Scientist: Our target is the Activator of Hsp90 ATPase homologue 1/2-like C-terminal domain-containing protein from Pseudomonadota, and we start from a 71-residue minibinder.

Target: MNKRAEPPPHDRLVLEYALEAPPEKVWRALSIPELREQWLPTGDLAQAEPLATTPGEAVSYRLRDDQPPFLESVVTLQIVPDTGGGSLLRIIHQLDAANDGPTTVMRAA

Starting design: SGRIFDRALALPEAIVELDAEGRSREEIRGRRVIMRAFDADGRLVAEGRATLGNLREENRRLRREYLAYLQ

Co-folded model of the target and the binder:
Amino acid sequence: MNKRAEPPPHDRLVLEYALEAPPEKVWRALSIPELREQWLPTGDLAQAEPLATTPGEAVSYRLRDDQPPFLESVVTLQIVPDTGGGSLLRIIHQLDAANDGPTTVMRAA
Amino acid sequence: SGRIFDRALALPEAIVELDAEGRSREEIRGRRVIMRAFDADGRLVAEGRATLGNLREENRRLRREYLAYLQ
């Protein structure tokens, strides 16, 4: 088992919510700007455009902390249809600025 | 940091607004939510059950458990 001098990111978090709402409604809450603003204000985004989008299934955004040292991160939201017509919403948060630290030696603003 | 928990708190509420189209608020508020939080190794760190009506309180509890685990 190979380990680096410092552990890989402990800054990865996975949340799962099992919801009764169907995947289509969950997707609307993630993707329609007015609804997205309720849970993810544009002011928290490092950029307005998602990093990746698989319509109806997943979307990723780059976030930027508003306090020093202004770390950036990536949140990925995934929707998996659940039994009974509901949804499993998976939220994966990963600190980006340190996710491969040795190669990112330059500006850590 | 705990910032993602604060964002996750609001997302189920946004879903409630959409799901309420053509439905009663009592039905929507009674819907169950199961919450799970995992660490980087995939280990379950915290779990909770809530309804959409008390999700905010349960999410704060989940956040406290997760942060205590990291200590």

How does the design sit?

Colleague: All structures and binding outcomes here are computed rather than measured. The binder's first helix lays L11, I15 and L18 against a largely hydrophobic surface, with salt bridges at either end. Its first strand pairs with a target strand, making backbone hydrogen bonds to the target's V14, E16 and A18. Each trial modifies the best design so far, the template.

Scientist: The first trial is L11A. This first-helix leucine rests against the target's L30, W39 and L89. Is weaker binding predicted than for the template?

Colleague: Yes, much weaker binding is expected, and no bound arrangement is predicted with confidence. Alanine is probably too small to fill this hydrophobic site. Leucine stays.

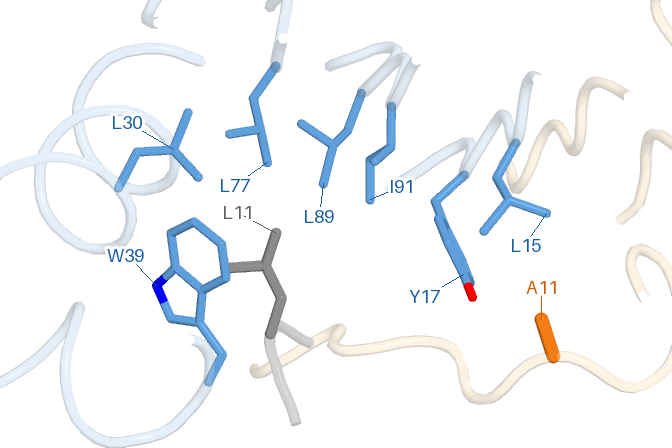
L11A laid onto the earlier pose, with the old side chain gray, the new one orange and target residues, including L30, W39 and L89, blue. Only one of the repeated predictions is pictured each time, with dashes for its possible hydrogen bonds; the description keeps to bonds found in a majority of the models.

Scientist: Characterise the effect of L9A, A14V and F38R. In the first helix, L9 has no consistent target contact and A14 grazes the target's Q38. F38, on the first strand, pairs with the target's V14 and lies against V14 and E16.

Colleague: Very unfavourable: predicted binding suffers badly, so the template stands. Without a reliable pose, contacts cannot explain the loss, and no single mutation can be blamed.

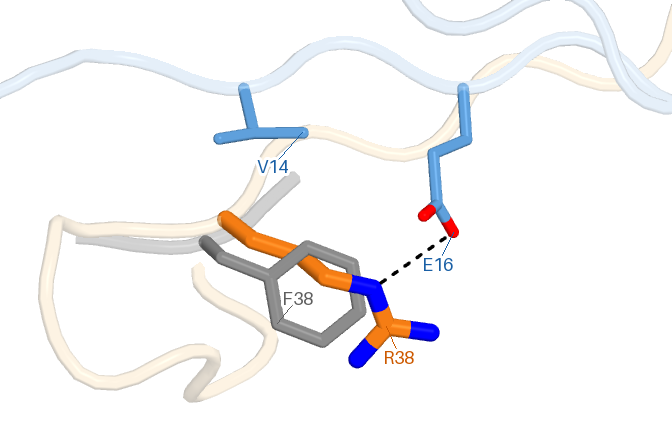
F38R beside the target's V14 and E16.

Scientist: V16, in the binder's first helix, makes no lasting target contact. Suppose I say V16A would impair recognition. True?

Colleague: Not true; recognition is predicted to improve, and V16A enters the template. Alanine makes no lasting contact either, but the binder's P12 now reaches the target's L19. The smaller side chain may let the helix settle differently.

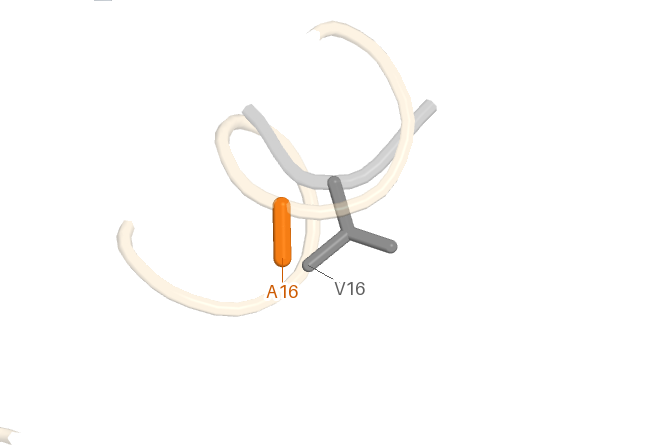
V16A, with no target residue near enough to be drawn.

Scientist: Next come R3K, I4V and D19E, all in the first helix. R3 forms a salt bridge with the target's D65, and I4 touches its I91 and H93. D19 meets its A21 and bridges to K25. Should we expect poorer binding?

Colleague: Yes, far poorer binding is expected, and none is kept. The pose shifts. On the target, K3 bridges to D44 instead, V4 retains only H93, and E19 only A21. The binder's E21 also loses its bridge to K25. Looser anchoring at both ends of the helix may be responsible.

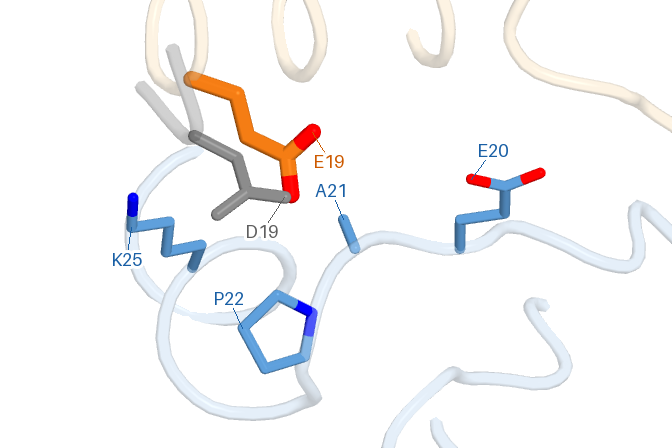
D19E near the target's E20, A21, P22 and K25.

Scientist: How would you characterise F38V, A40V and Y66F? F38 lies on the target's V14 and E16, loop residue A40 on its R12, and Y66, in the third helix, on its L13.

Colleague: Strongly unfavourable for modelled binding, so all are dropped. V38 keeps its strand pairing but loses E16, V40 adds the target's P9, and F66 still meets L13. Despite gains elsewhere, the first helix loses contacts with the target's D65, Y17 and L19. The binder may sit less well overall, though the mutations' shares cannot be separated.

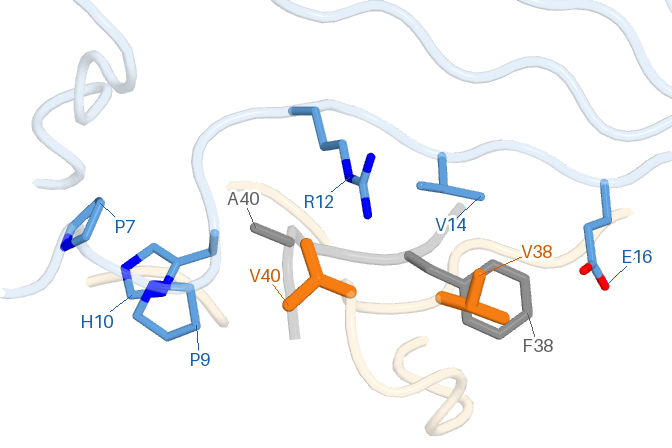
F38V and A40V with the target's P9, R12, V14 and E16.

Scientist: Now I34T, G48Q and L70A. I34, on the first strand, pairs with and leans on the target's A18. G48, on the second, has no regular contact, and L70, in the third helix, skims the target's H10 and R107. These would impair recognition: true?

Colleague: Not true; predicted recognition improves greatly, and all three are carried forward. T34 keeps the backbone bond without the packing, Q48 brushes the target's Y17, and A70 still skims H10. In the first helix, A8 trades packing on Y17 for a backbone hydrogen bond, while I4 and A14 gain the target's V75 and W39. Some salt bridges disappear. Threonine suits strands, and replacing glycine may steady the sheet, but no mutation can be credited alone.

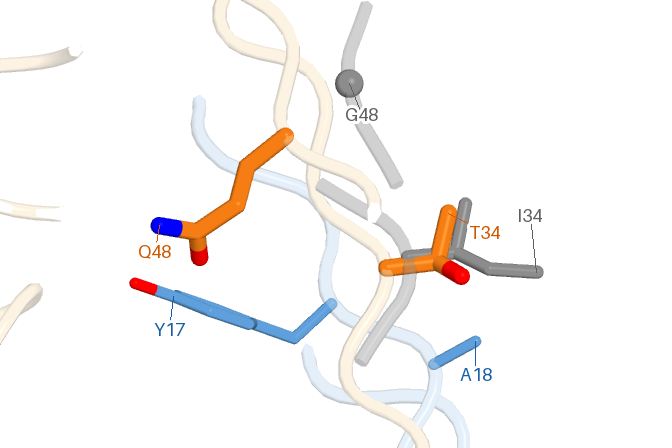
I34T and G48Q by the target's Y17 and A18.

Scientist: The binder's loop residue D39 only grazes the target's P9 and R12. Is the D39E variant predicted to bind less well?

Colleague: Yes, much weaker binding is predicted, so aspartate remains. E39 reaches the target's P8, and the binder's E21 regains its bridge to K25. These gains do not explain the loss. Perhaps the shorter aspartate supports the turn better.

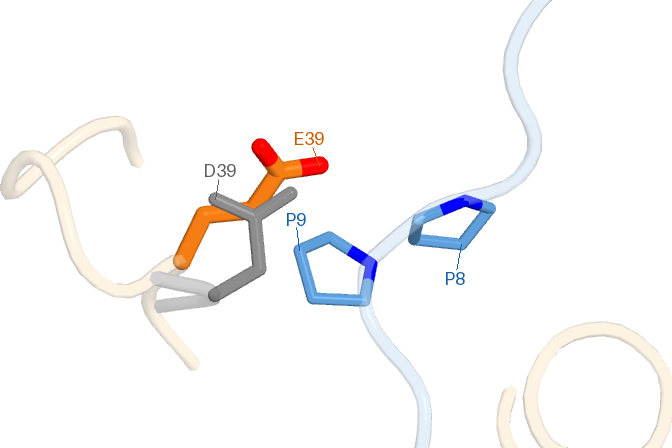
D39E near the target's P8 and P9, with the old binder laid onto the new pose.

Scientist: Characterise S1A, A37L and D41I. Terminal S1 lightly touches the target's H10 and H93, and first-strand A37 its L13, V14 and L15. Loop residue D41 has no persistent contact.

Colleague: Highly unfavourable: computed binding falls steeply, no dependable pose emerges, and the template is unchanged. Leucine could crowd the paired strands, or isoleucine could disturb the loop, but both ideas are conjecture.

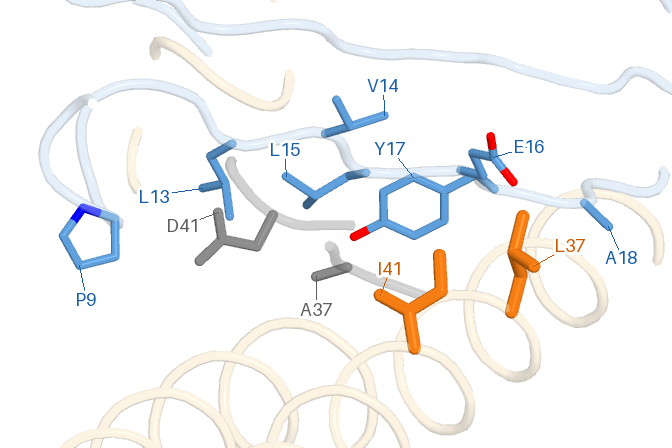
A37L and D41I laid onto the earlier pose, near the target's P9, L13, V14 and L15.

Scientist: Here is F38R alone. The phenylalanine pairs with the target's V14 backbone and rests on E16. Is it true that recognition would be impaired?

Colleague: True, and severely so in the prediction; F38 stays. Arginine preserves those contacts and adds a salt bridge to E16, yet the first helix loses packing against the target's L40, L19 and K25. A local charge match apparently cannot make up for a less well seated helix.

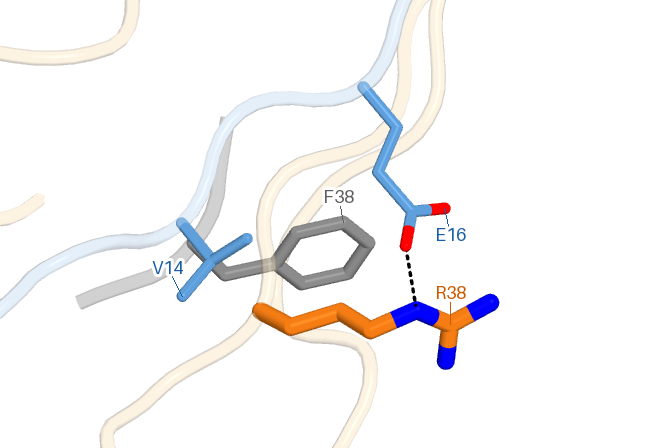
F38R with the target's V14 and E16.

Scientist: M35, in the binder's first strand, lies against the target's L15 and Y17. Would you expect M35P to weaken binding?

Colleague: Yes, a large loss is expected, and methionine is retained. Proline keeps Y17 but loses L15, and the binder's A8 loses its hydrogen bond to Y17. With its constrained backbone and no amide hydrogen, proline probably distorts the pairing strand.

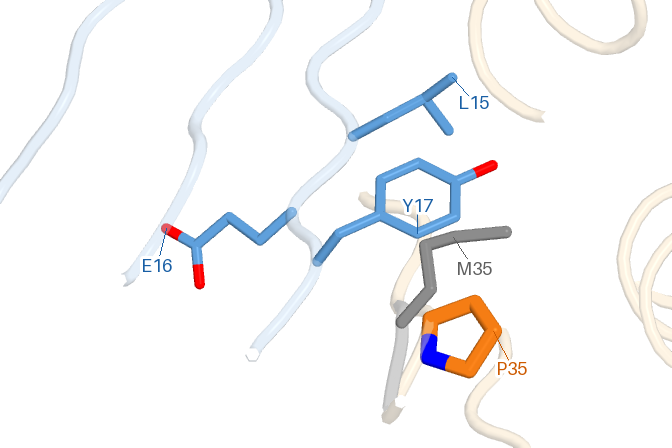
M35P opposite the target's L15, E16 and Y17.

Scientist: What is the effect of I15W? This first-helix isoleucine sits against the target's V26.

Colleague: Very unfavourable: predicted binding suffers greatly, and the binder cannot be placed with confidence. Tryptophan is probably too bulky for the space between helix and target. Isoleucine stays.

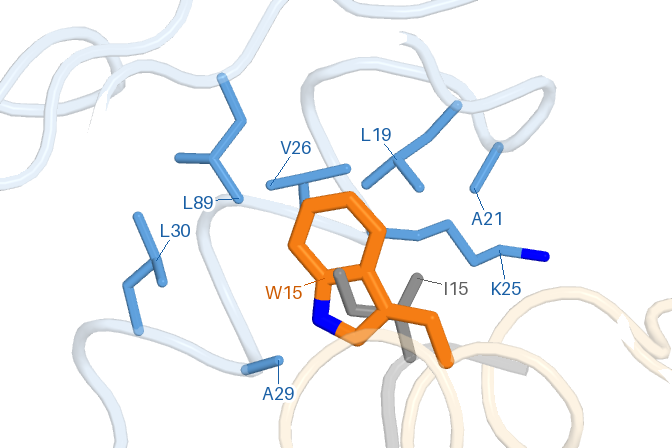
I15W laid onto the earlier pose, among the target's L19, K25, V26 and A29.

Scientist: Take R7I, A14H and F38Y. In the first helix, R7 touches the target's L40 and P41 and bridges to D44, while A14 touches its W39. F38 still meets V14 and E16. Recognition would suffer: true?

Colleague: True, modelled recognition is far worse, and none is adopted. I7 touches W39 but has no salt bridge. H14 meets the target's Q38 and W39 and hydrogen-bonds to its L35 backbone, while Y38 hydrogen-bonds to E16. Losing arginine's contacts may outweigh these additions, but the trial does not isolate that.

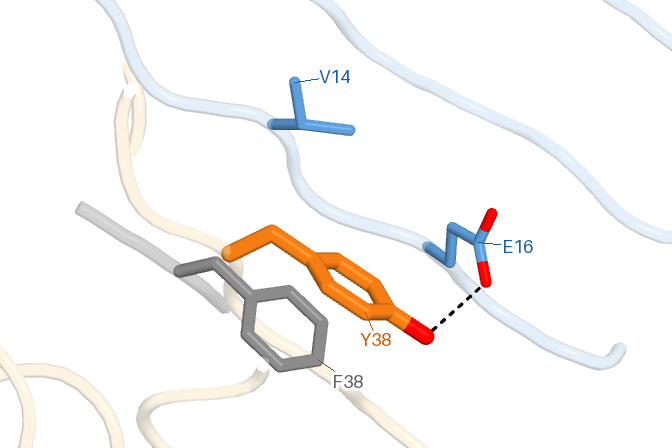
F38Y beside the target's V14 and E16.

Scientist: P12, within the first helix, contacts the target's Y17 and L19. Is weaker binding expected from P12V?

Colleague: No, better binding is predicted, and P12V joins the template. Valine keeps both partners. The binder's L11 gains the target's A29, I4 moves from V75 to I91, and A8 returns to packing on Y17. Removing proline may relax the helix while preserving a compact hydrophobic contact.

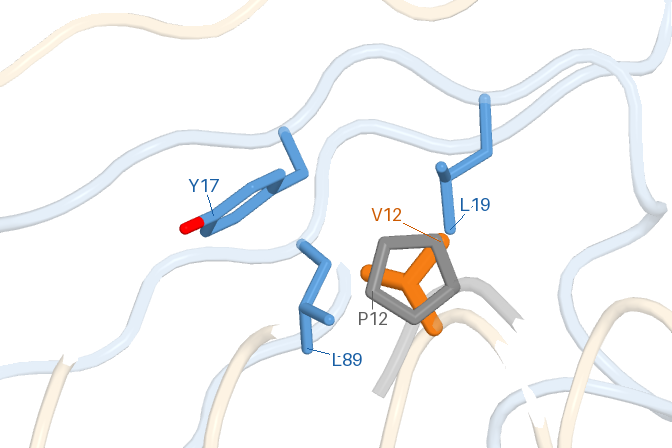
P12V with the target's Y17, L19 and L89.

Scientist: Characterise R32K. This first-strand arginine has a backbone hydrogen bond with the target's E20.

Colleague: Neutral: computed binding is essentially unaltered, so the template keeps arginine. Lysine makes the same bond, which probably depends little on which of these side chains is present.

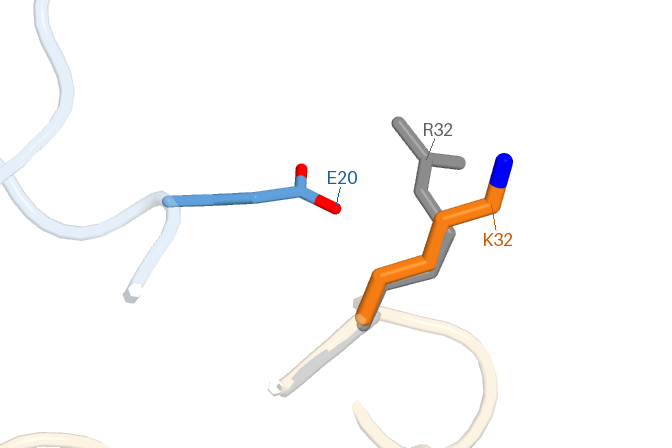
R32K next to the target's E20.

Scientist: Consider L18Q, D39S and A40E. First-helix L18 touches the target's R28, A29 and L35. In the loop, D39 grazes the target's R12, while A40 pairs with the R12 backbone and touches P9 and H10. These would impair recognition: true?

Colleague: Not true; predicted recognition stays about level, and the template stands. Q18 keeps L35 and hydrogen-bonds to the target's R28 and K25 backbone. S39 has no settled contact, and E40 lies against R12 without the backbone bond. New polar contacts may offset what is lost.

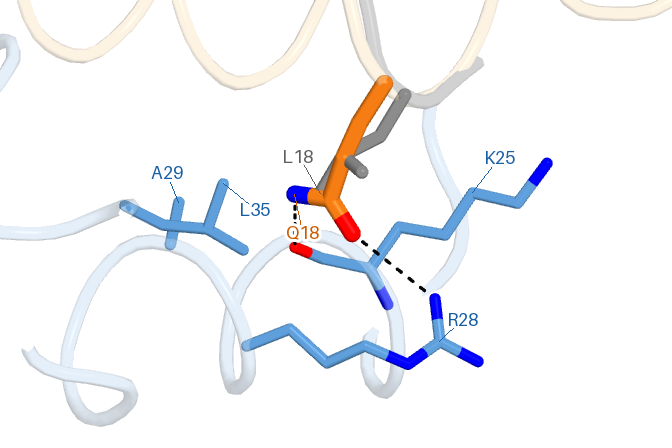
L18Q among the target's K25, R28, A29 and L35.

Scientist: Now R3K alone, where the arginine bridges to the target's D65. Is weaker binding predicted?

Colleague: No, comparable binding is expected, and R3 remains. Lysine bridges to the neighbouring D66, so either positive residue seems to suit this acidic patch. That hints that the earlier loss with R3K involved I4V or D19E, although the template differed.

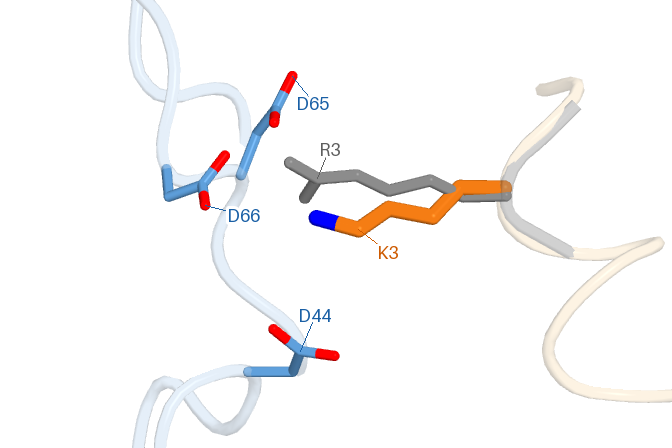
R3K near the target's D44, D65 and D66.

Scientist: Characterise L11F. The leucine now touches the target's A29, L30, W39 and L89.

Colleague: Unfavourable: predicted binding suffers, and leucine is kept. Phenylalanine holds those partners and adds the target's V26 and L77, but the binder's I15 loses L19 and A40 loses H10. Together with L11A, this suggests a site sized for leucine, which alanine underfills and a ring crowds.

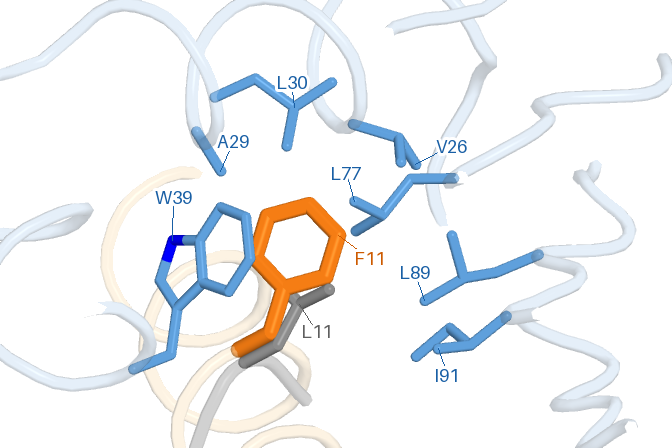
L11F surrounded by the target's V26, A29, L30, W39, L77 and L89.

Scientist: Which design is best overall?

Colleague: The one carrying V16A, I34T, G48Q, L70A and P12V. It is predicted to bind far better than the start, with a confidently modelled interface.

Final design: SGRIFDRALALVEAIAELDAEGRSREEIRGRRVTMRAFDADGRLVAEQRATLGNLREENRRLRREYLAYAQ

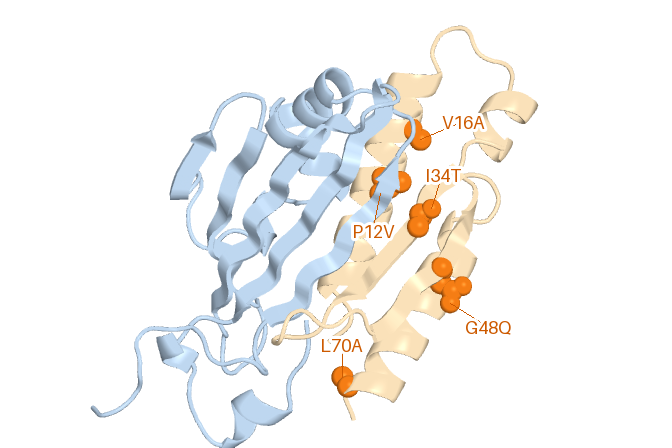
The final complex, with the target pale blue, the binder pale orange and side chains that differ from the start as orange spheres.

Scientist: What does this target want from a binder?

Colleague: The predictions favour a helix with moderately sized hydrophobic side chains beside a well-paired strand. On the helix, that means leucine at 11 against the target's L30, W39 and L89, valine over proline at 12 against its Y17 and L19, isoleucine at 15 against its V26, and alanine over valine at 16. The best design also keeps I4 against the target's I91 and H93, R7 opposite its D44, and D19 opposite its K25, though these were only changed in groups. Position 3 accepts arginine or lysine.

On the strand, they favour backbone pairing with the target's V14, E16 and A18, with methionine at binder position 35 and phenylalanine at 38. T34, Q48 and A70 are favoured as a set. They argue against shrinking or enlarging L11, tryptophan at 15, proline at 35, arginine at 38 and glutamate at 39. An added contact does not ensure better predicted binding, especially when packing elsewhere is lost.